Engineer: The target is the bacterial thiamine biosynthesis protein ThiS: MAKKVKVRILGSNVVREVTLEEAREILEDTYNDPVGGFIADARTGEVITQLNPDVEEIVVIEQMIGGG

The starting nanobody, numbered sequentially along its chain, is: QVQLQESGGGLVQAGGSLRLSCAKSGRRATLFVMGWFRQAPGKEREFVAAIDWLDESTNYADSVKGRFTILRDKGMNTAYLQMNSLEPEDTAVYYCAAGYELSTSPSGYEFWGQGTQVTVSS

Analyst: All structures and outcomes here are computed rather than measured, so real binding may differ.

Engineer: Do the nanobody swaps R27P and F32Y in CDR1, with L54V in CDR2, undermine what the starting design does well?

Analyst: Yes, predicted binding falls sharply. Originally R27 grazes target D29 and D33, F32 rests against target R16 and I26, and L54 meets target E22. The mutant has no reliable pose, so the loss can't be traced to one swap.

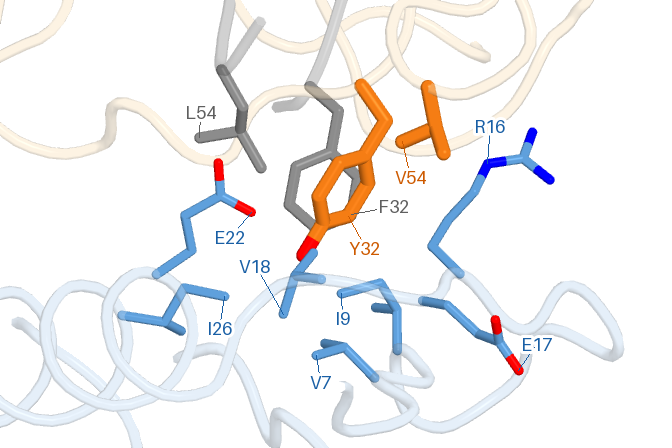
F32Y and L54V near target R16, E22 and I26, with old side chains gray, new ones orange and target residues blue. In every panel, a dashed line is a polar contact in that particular model; the text goes by what most predictions agree on, which may be fewer bonds.

Engineer: Tighter or looser binding after T30M, D52L and Y100N, one in each CDR?

Analyst: Much looser, the model predicts, with no dependable pose. T30 normally touches target I9 and V60 and hydrogen-bonds to E62, D52 pairs with target R16, and Y100 covers target I9 and V14. Losing a hydroxyl, a charge and a ring together may remove too much.

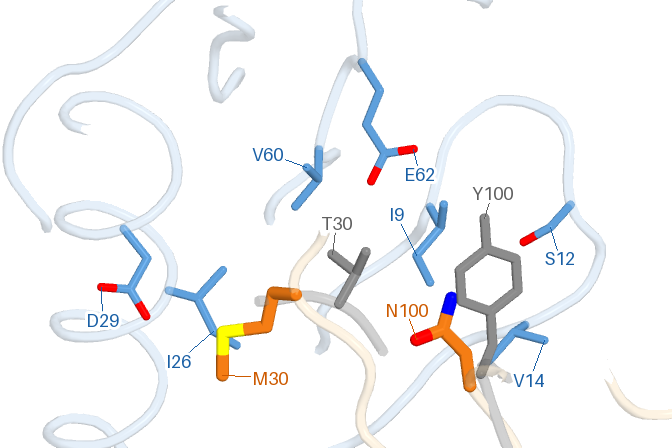
T30M and Y100N, laid onto the earlier design's pose, near target I9, V14 and E62.

Engineer: Does R28D in CDR1, with F32Y and L54V, leave binding unchanged?

Analyst: No, predicted binding drops steeply, and the placement is uncertain. R28 lies against target E62, which could repel an aspartate. But F32Y and L54V also appear in the first mutant, so charge may not be the cause.

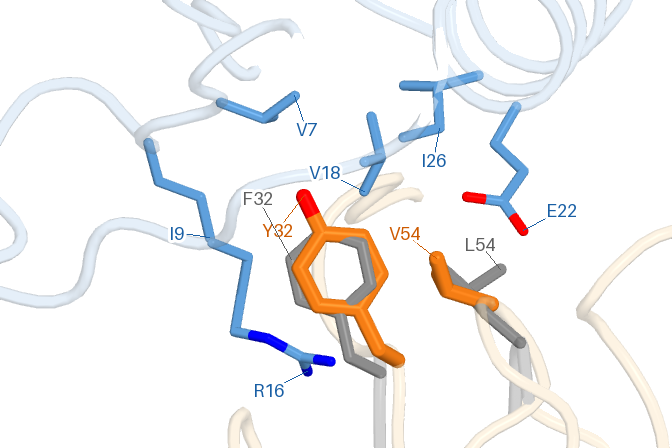
F32Y and L54V beside target I9, R16, E22 and I26.

Engineer: Does F32G alone weaken the starting design?

Analyst: Yes, it is predicted to bind less well, with no trustworthy pose. Glycine removes the ring lying against target R16 and I26 and makes the loop more flexible. Either could matter, and we keep the starting design.

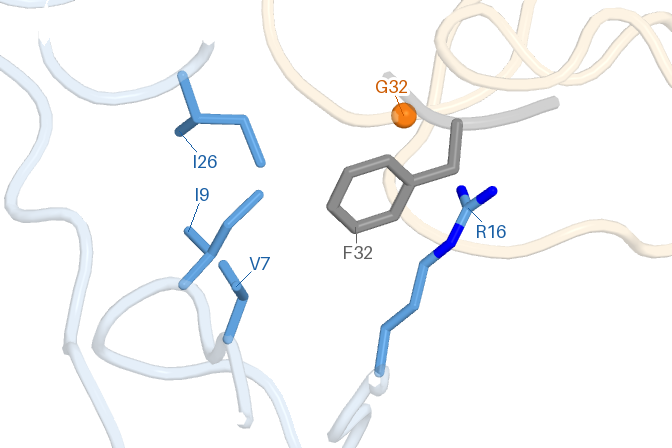
F32G among target V7, I9, R16 and I26.

Engineer: Tighter or looser with R28K, plus E110L in CDR3?

Analyst: Tighter, by prediction. Where R28 simply rests against target E62, K28 forms a salt bridge with it. Binder A29 gains contact with target E25 and a backbone hydrogen bond to D29, and binder T30 reaches target I26, although framework K74 loses its bridge to target E25. Position 110 has no lasting contact either way. The lysine is the visible explanation, but neither swap is tested alone. Both carry forward in the best design so far.

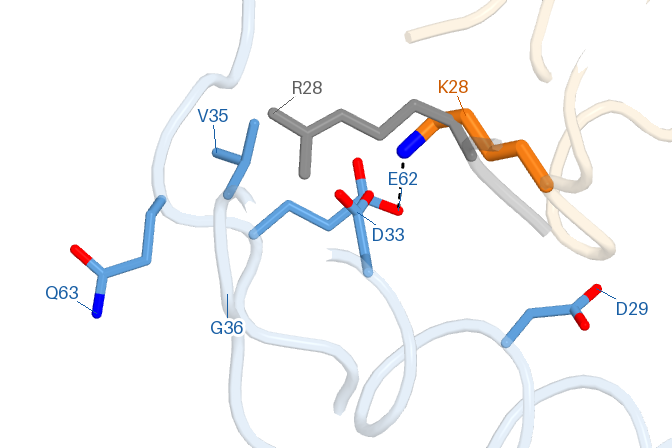
R28K near target D29, D33 and E62.

Engineer: Does adding F111L in CDR3 leave binding unchanged?

Analyst: No, predicted binding goes up. F111 only brushes target G68, whereas L111 settles against target M64, a plausible match between flexible hydrophobic side chains. Binder R27 also gains salt bridges to target E25 and E28. F111L joins the best design so far.

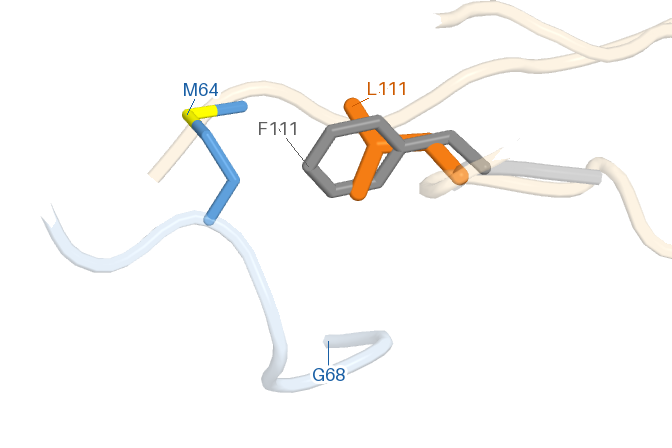
F111L with target M64 and G68.

Engineer: Do L54W, Y100H and E101Q undermine the best design so far?

Analyst: Yes, heavily, in the prediction. W54 keeps leucine's contacts with target R16 and E22 and adds E25 and I26. In CDR3, H100 still touches target I9 and V14 but lacks tyrosine's hydrogen bond to E62, while Q101 stays on target V14. Binder R27 loses its bridge to target E28. The tryptophan's wider reach doesn't ensure a better design.

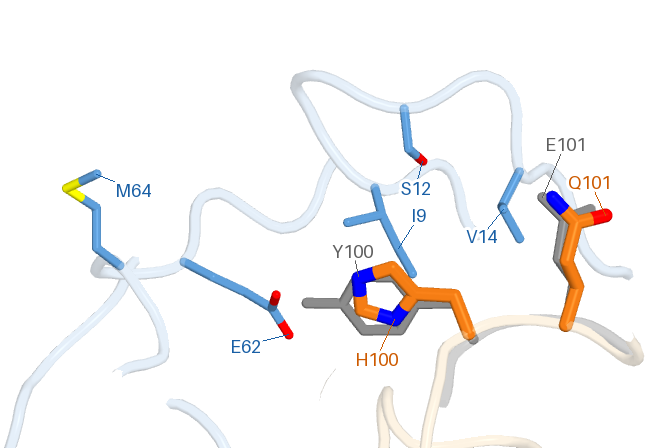
Y100H and E101Q near target I9, V14 and E62.

Engineer: Tighter or looser if Y100H and E101Q come with A29G in CDR1?

Analyst: Neither, really: predicted binding is about the same, so nothing is kept. A29 touches target E25 and I26 and hydrogen-bonds to D29, while G29 only skims I26 and D29. H100 again lacks the bond to target E62, and Q101 still meets target V14. Binder R27 loses its bridges to target E25 and E28, but K74 regains target E25 and L54 reaches target V18, which may compensate.

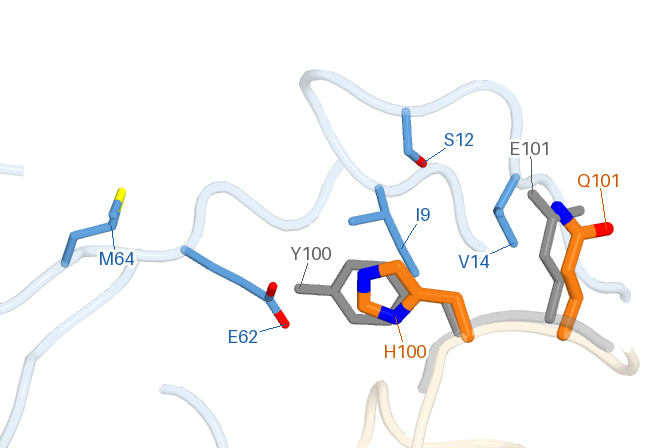
Y100H and E101Q beside target I9, V14, E62 and M64.

Engineer: Does L54W by itself leave binding unchanged?

Analyst: No, it goes far down in the model. W54 adds target E25 to leucine's R16 and E22 contacts, while binder R27 and A29 stop resting against E25 and R27 loses its bridge to target E28. With this version of CDR1, the large ring may compete for space along the target helix.

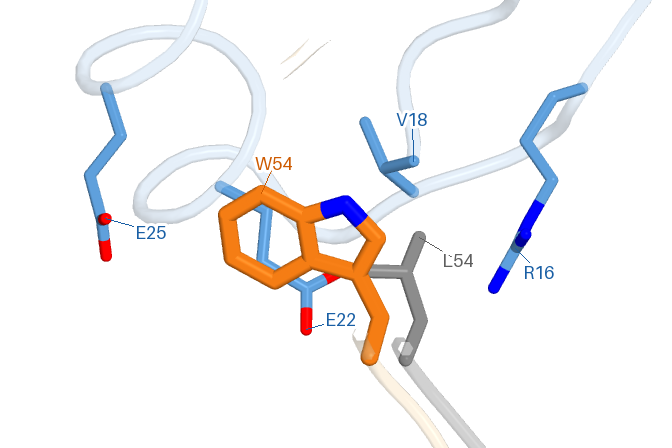
L54W near target R16, V18, E22 and E25.

Engineer: Do L31R, F32Y and L111T undercut the best design so far?

Analyst: Yes, predicted binding is much weaker, with no settled pose. Beforehand, L31 grazes target M64, L111 lies against it, and F32 contacts target V14, R16 and I26. All three swaps add polarity near largely hydrophobic surface, which could be costly. Every mutant with F32Y so far fares badly, though always alongside other swaps.

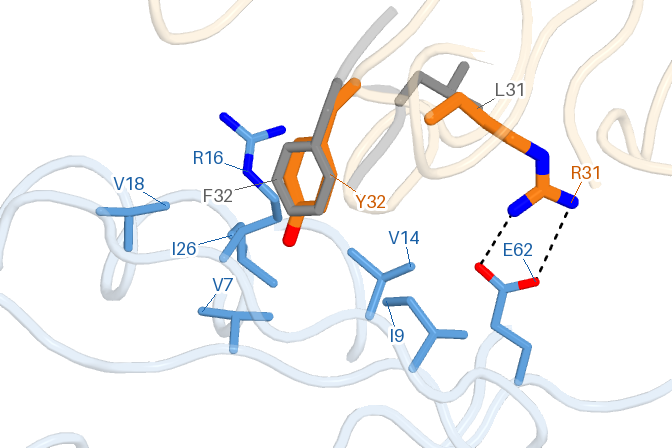
F32Y and L31R near target V14, R16, I26 and E62.

Engineer: Tighter or looser with only Y100H?

Analyst: Far looser, as predicted here. Yet H100 keeps tyrosine's contacts with target I9 and V14, and even the hydrogen bond to E62, so the contacts don't explain much. The smaller, more polar ring may cover that patch less well, but any such cost depends on context, since it is tolerated alongside A29G and E101Q.

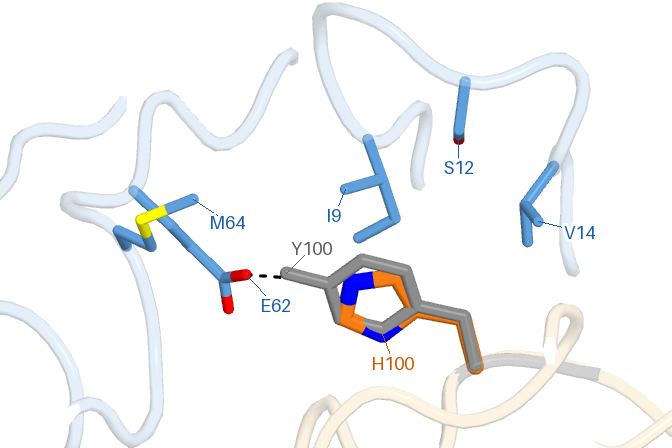
Y100H with target I9, V14 and E62.

Engineer: Do R27Y and D52G leave binding unchanged?

Analyst: No, expected binding falls a long way, and the model can't place the mutant reliably. R27 has salt bridges to target E25, E28 and D29, and D52 has one to target R16. Both charges go at once, so their shares of the loss are unknown.

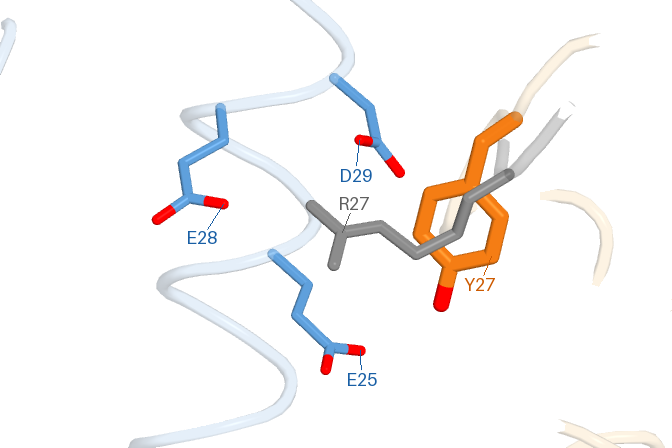
R27Y, laid onto the earlier design's pose, near target E25, E28 and D29.

Engineer: Does E101V undermine the best design so far?

Analyst: Yes, the predicted loss is large. Valine touches target V14 just as glutamate does, and binder Y100 gains a backbone hydrogen bond to target R16. Binder R27 loses its bridges to target E25 and E28, but that also happens in the mutant that holds level. The contacts offer no clear cause.

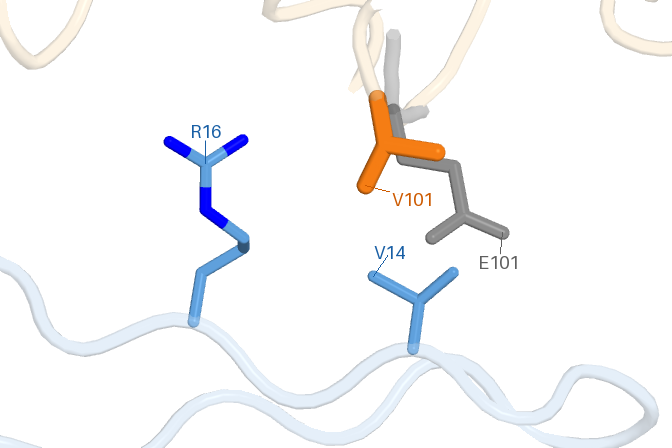
E101V beside target V14 and R16.

Engineer: Tighter or looser after T30D, L54I and E101Q?

Analyst: The prediction is much looser, without a credible pose. T30 sits against target I9 and I26 and hydrogen-bonds to E62, so aspartate would put a negative charge between hydrophobic residues and an acid. That looks unfavorable, but the other swaps, near target R16, E22 and V14, may contribute.

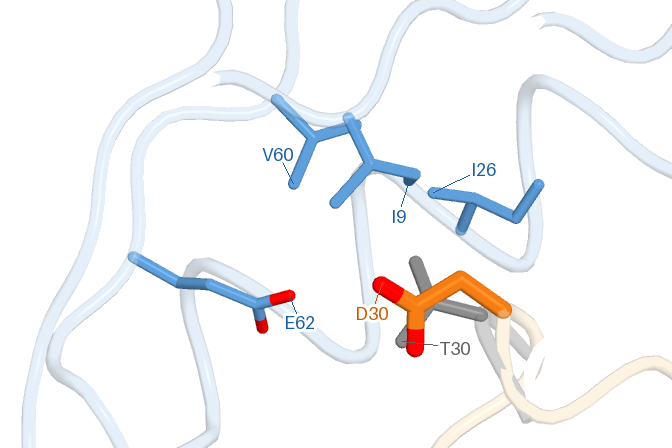
T30D among target I9, I26, V60 and E62.

Engineer: Does L111A leave binding unchanged?

Analyst: No, computed binding drops sharply. Alanine loses leucine's contact with target M64, and binder R27's bridges to target E25 and E28 go too. Since leucine also beats phenylalanine, this position seems to need both reach and a suitable shape.

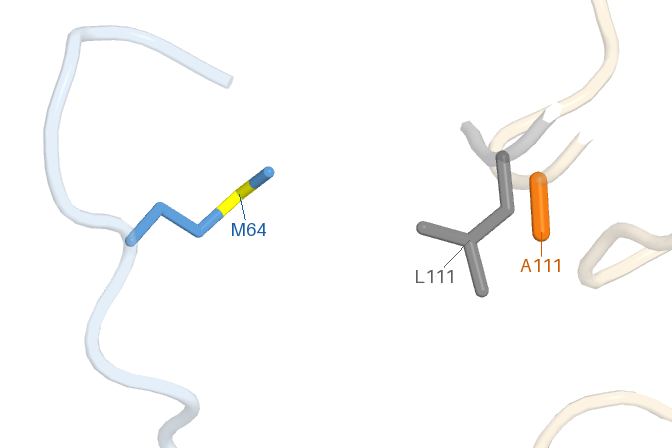
L111A with target M64.

Engineer: Does T30I erode what the best design so far does well?

Analyst: Yes, severely, according to the model. Isoleucine still touches target I26 and E62 and adds V60, but loses I9 and the hydrogen bond to E62. Binder R27 again gives up target E25 and E28. Threonine probably suits this spot because it is small and offers both a methyl group and a hydroxyl.

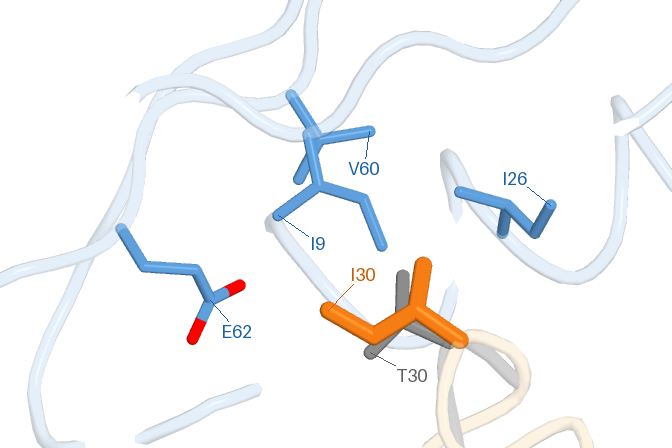
T30I near target I9, I26, V60 and E62.

Engineer: Tighter or looser with R27K and T30R?

Analyst: Far looser in the prediction, and the pose is unresolved. Lysine keeps the charge R27 presents to target E25, E28 and D29. Arginine at 30 might pair with target E62, but is probably too bulky for threonine's place beside target I9 and I26. Neither swap is isolated.

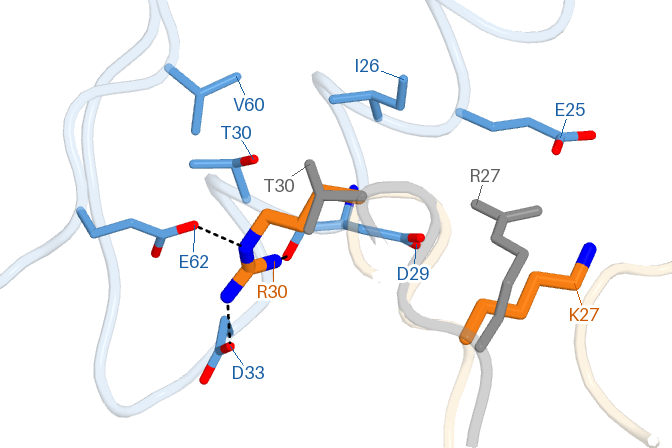
T30R and R27K near target E25, I26, D29 and E62.

Engineer: Do A29G and L54W, with S105D in CDR3, leave binding unchanged?

Analyst: No, predicted binding goes up, and all three are kept. G29 retains the backbone hydrogen bond to target D29 but gives up alanine's contacts with E25 and I26. W54 now covers those two, along with target V18 and E22, and leaves R16. Binder F32 reaches target V7, and K74 bridges to target E25 as R27 lets go of E25 and E28. Position 105 makes no lasting contact either way.

Since L54W alone does badly, removing alanine's methyl may make room for the ring. That is an inference, because S105D could also contribute.

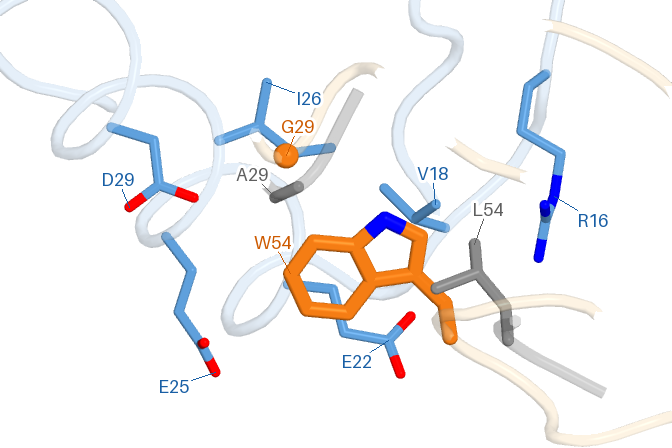
L54W and A29G near target V18, E22, E25, I26 and D29.

Engineer: Which design is best overall?

Analyst: That last mutant, carrying R28K, A29G, L54W, S105D, E110L and F111L. It is predicted to bind far better than the start, with a confidently modelled interface.

Its sequence is: QVQLQESGGGLVQAGGSLRLSCAKSGRKGTLFVMGWFRQAPGKEREFVAAIDWWDESTNYADSVKGRFTILRDKGMNTAYLQMNSLEPEDTAVYYCAAGYELSTDPSGYLLWGQGTQVTVSS

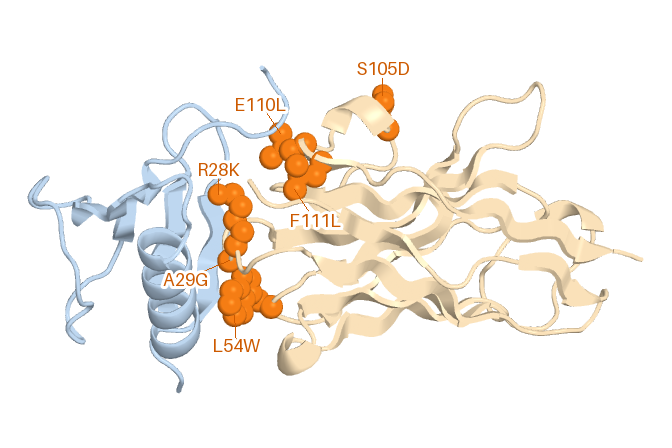
The final complex, with the target pale blue, the binder pale orange and side chains that differ from the start as orange spheres.

Engineer: What does this target want from a binder?

Analyst: The predictions favor hydrophobic cover with well-placed charges around it. In the final model, binder F32 lies against target V7, I9 and R16. Binder T30 and Y100 share target I9 and both hydrogen-bond to E62, with Y100 also covering V14 and M64. Binder L111 now meets target I65, and W54 spans target V18 and the helix at E22, E25 and I26. Around these, binder K28 pairs with target D33 and E62, binder D52 and D55 with target R16, and binder K74 with target E25.

They favor a small hydroxyl-bearing residue at binder position 30, aromatic rings at 32 and 100, and leucine at 111. They argue against lone swaps to isoleucine at 30, glycine at 32, histidine at 100, valine at 101 or alanine at 111. Tryptophan at 54 is favored only in company, here with G29 and D105, so judge a bulky side chain together with its neighbors.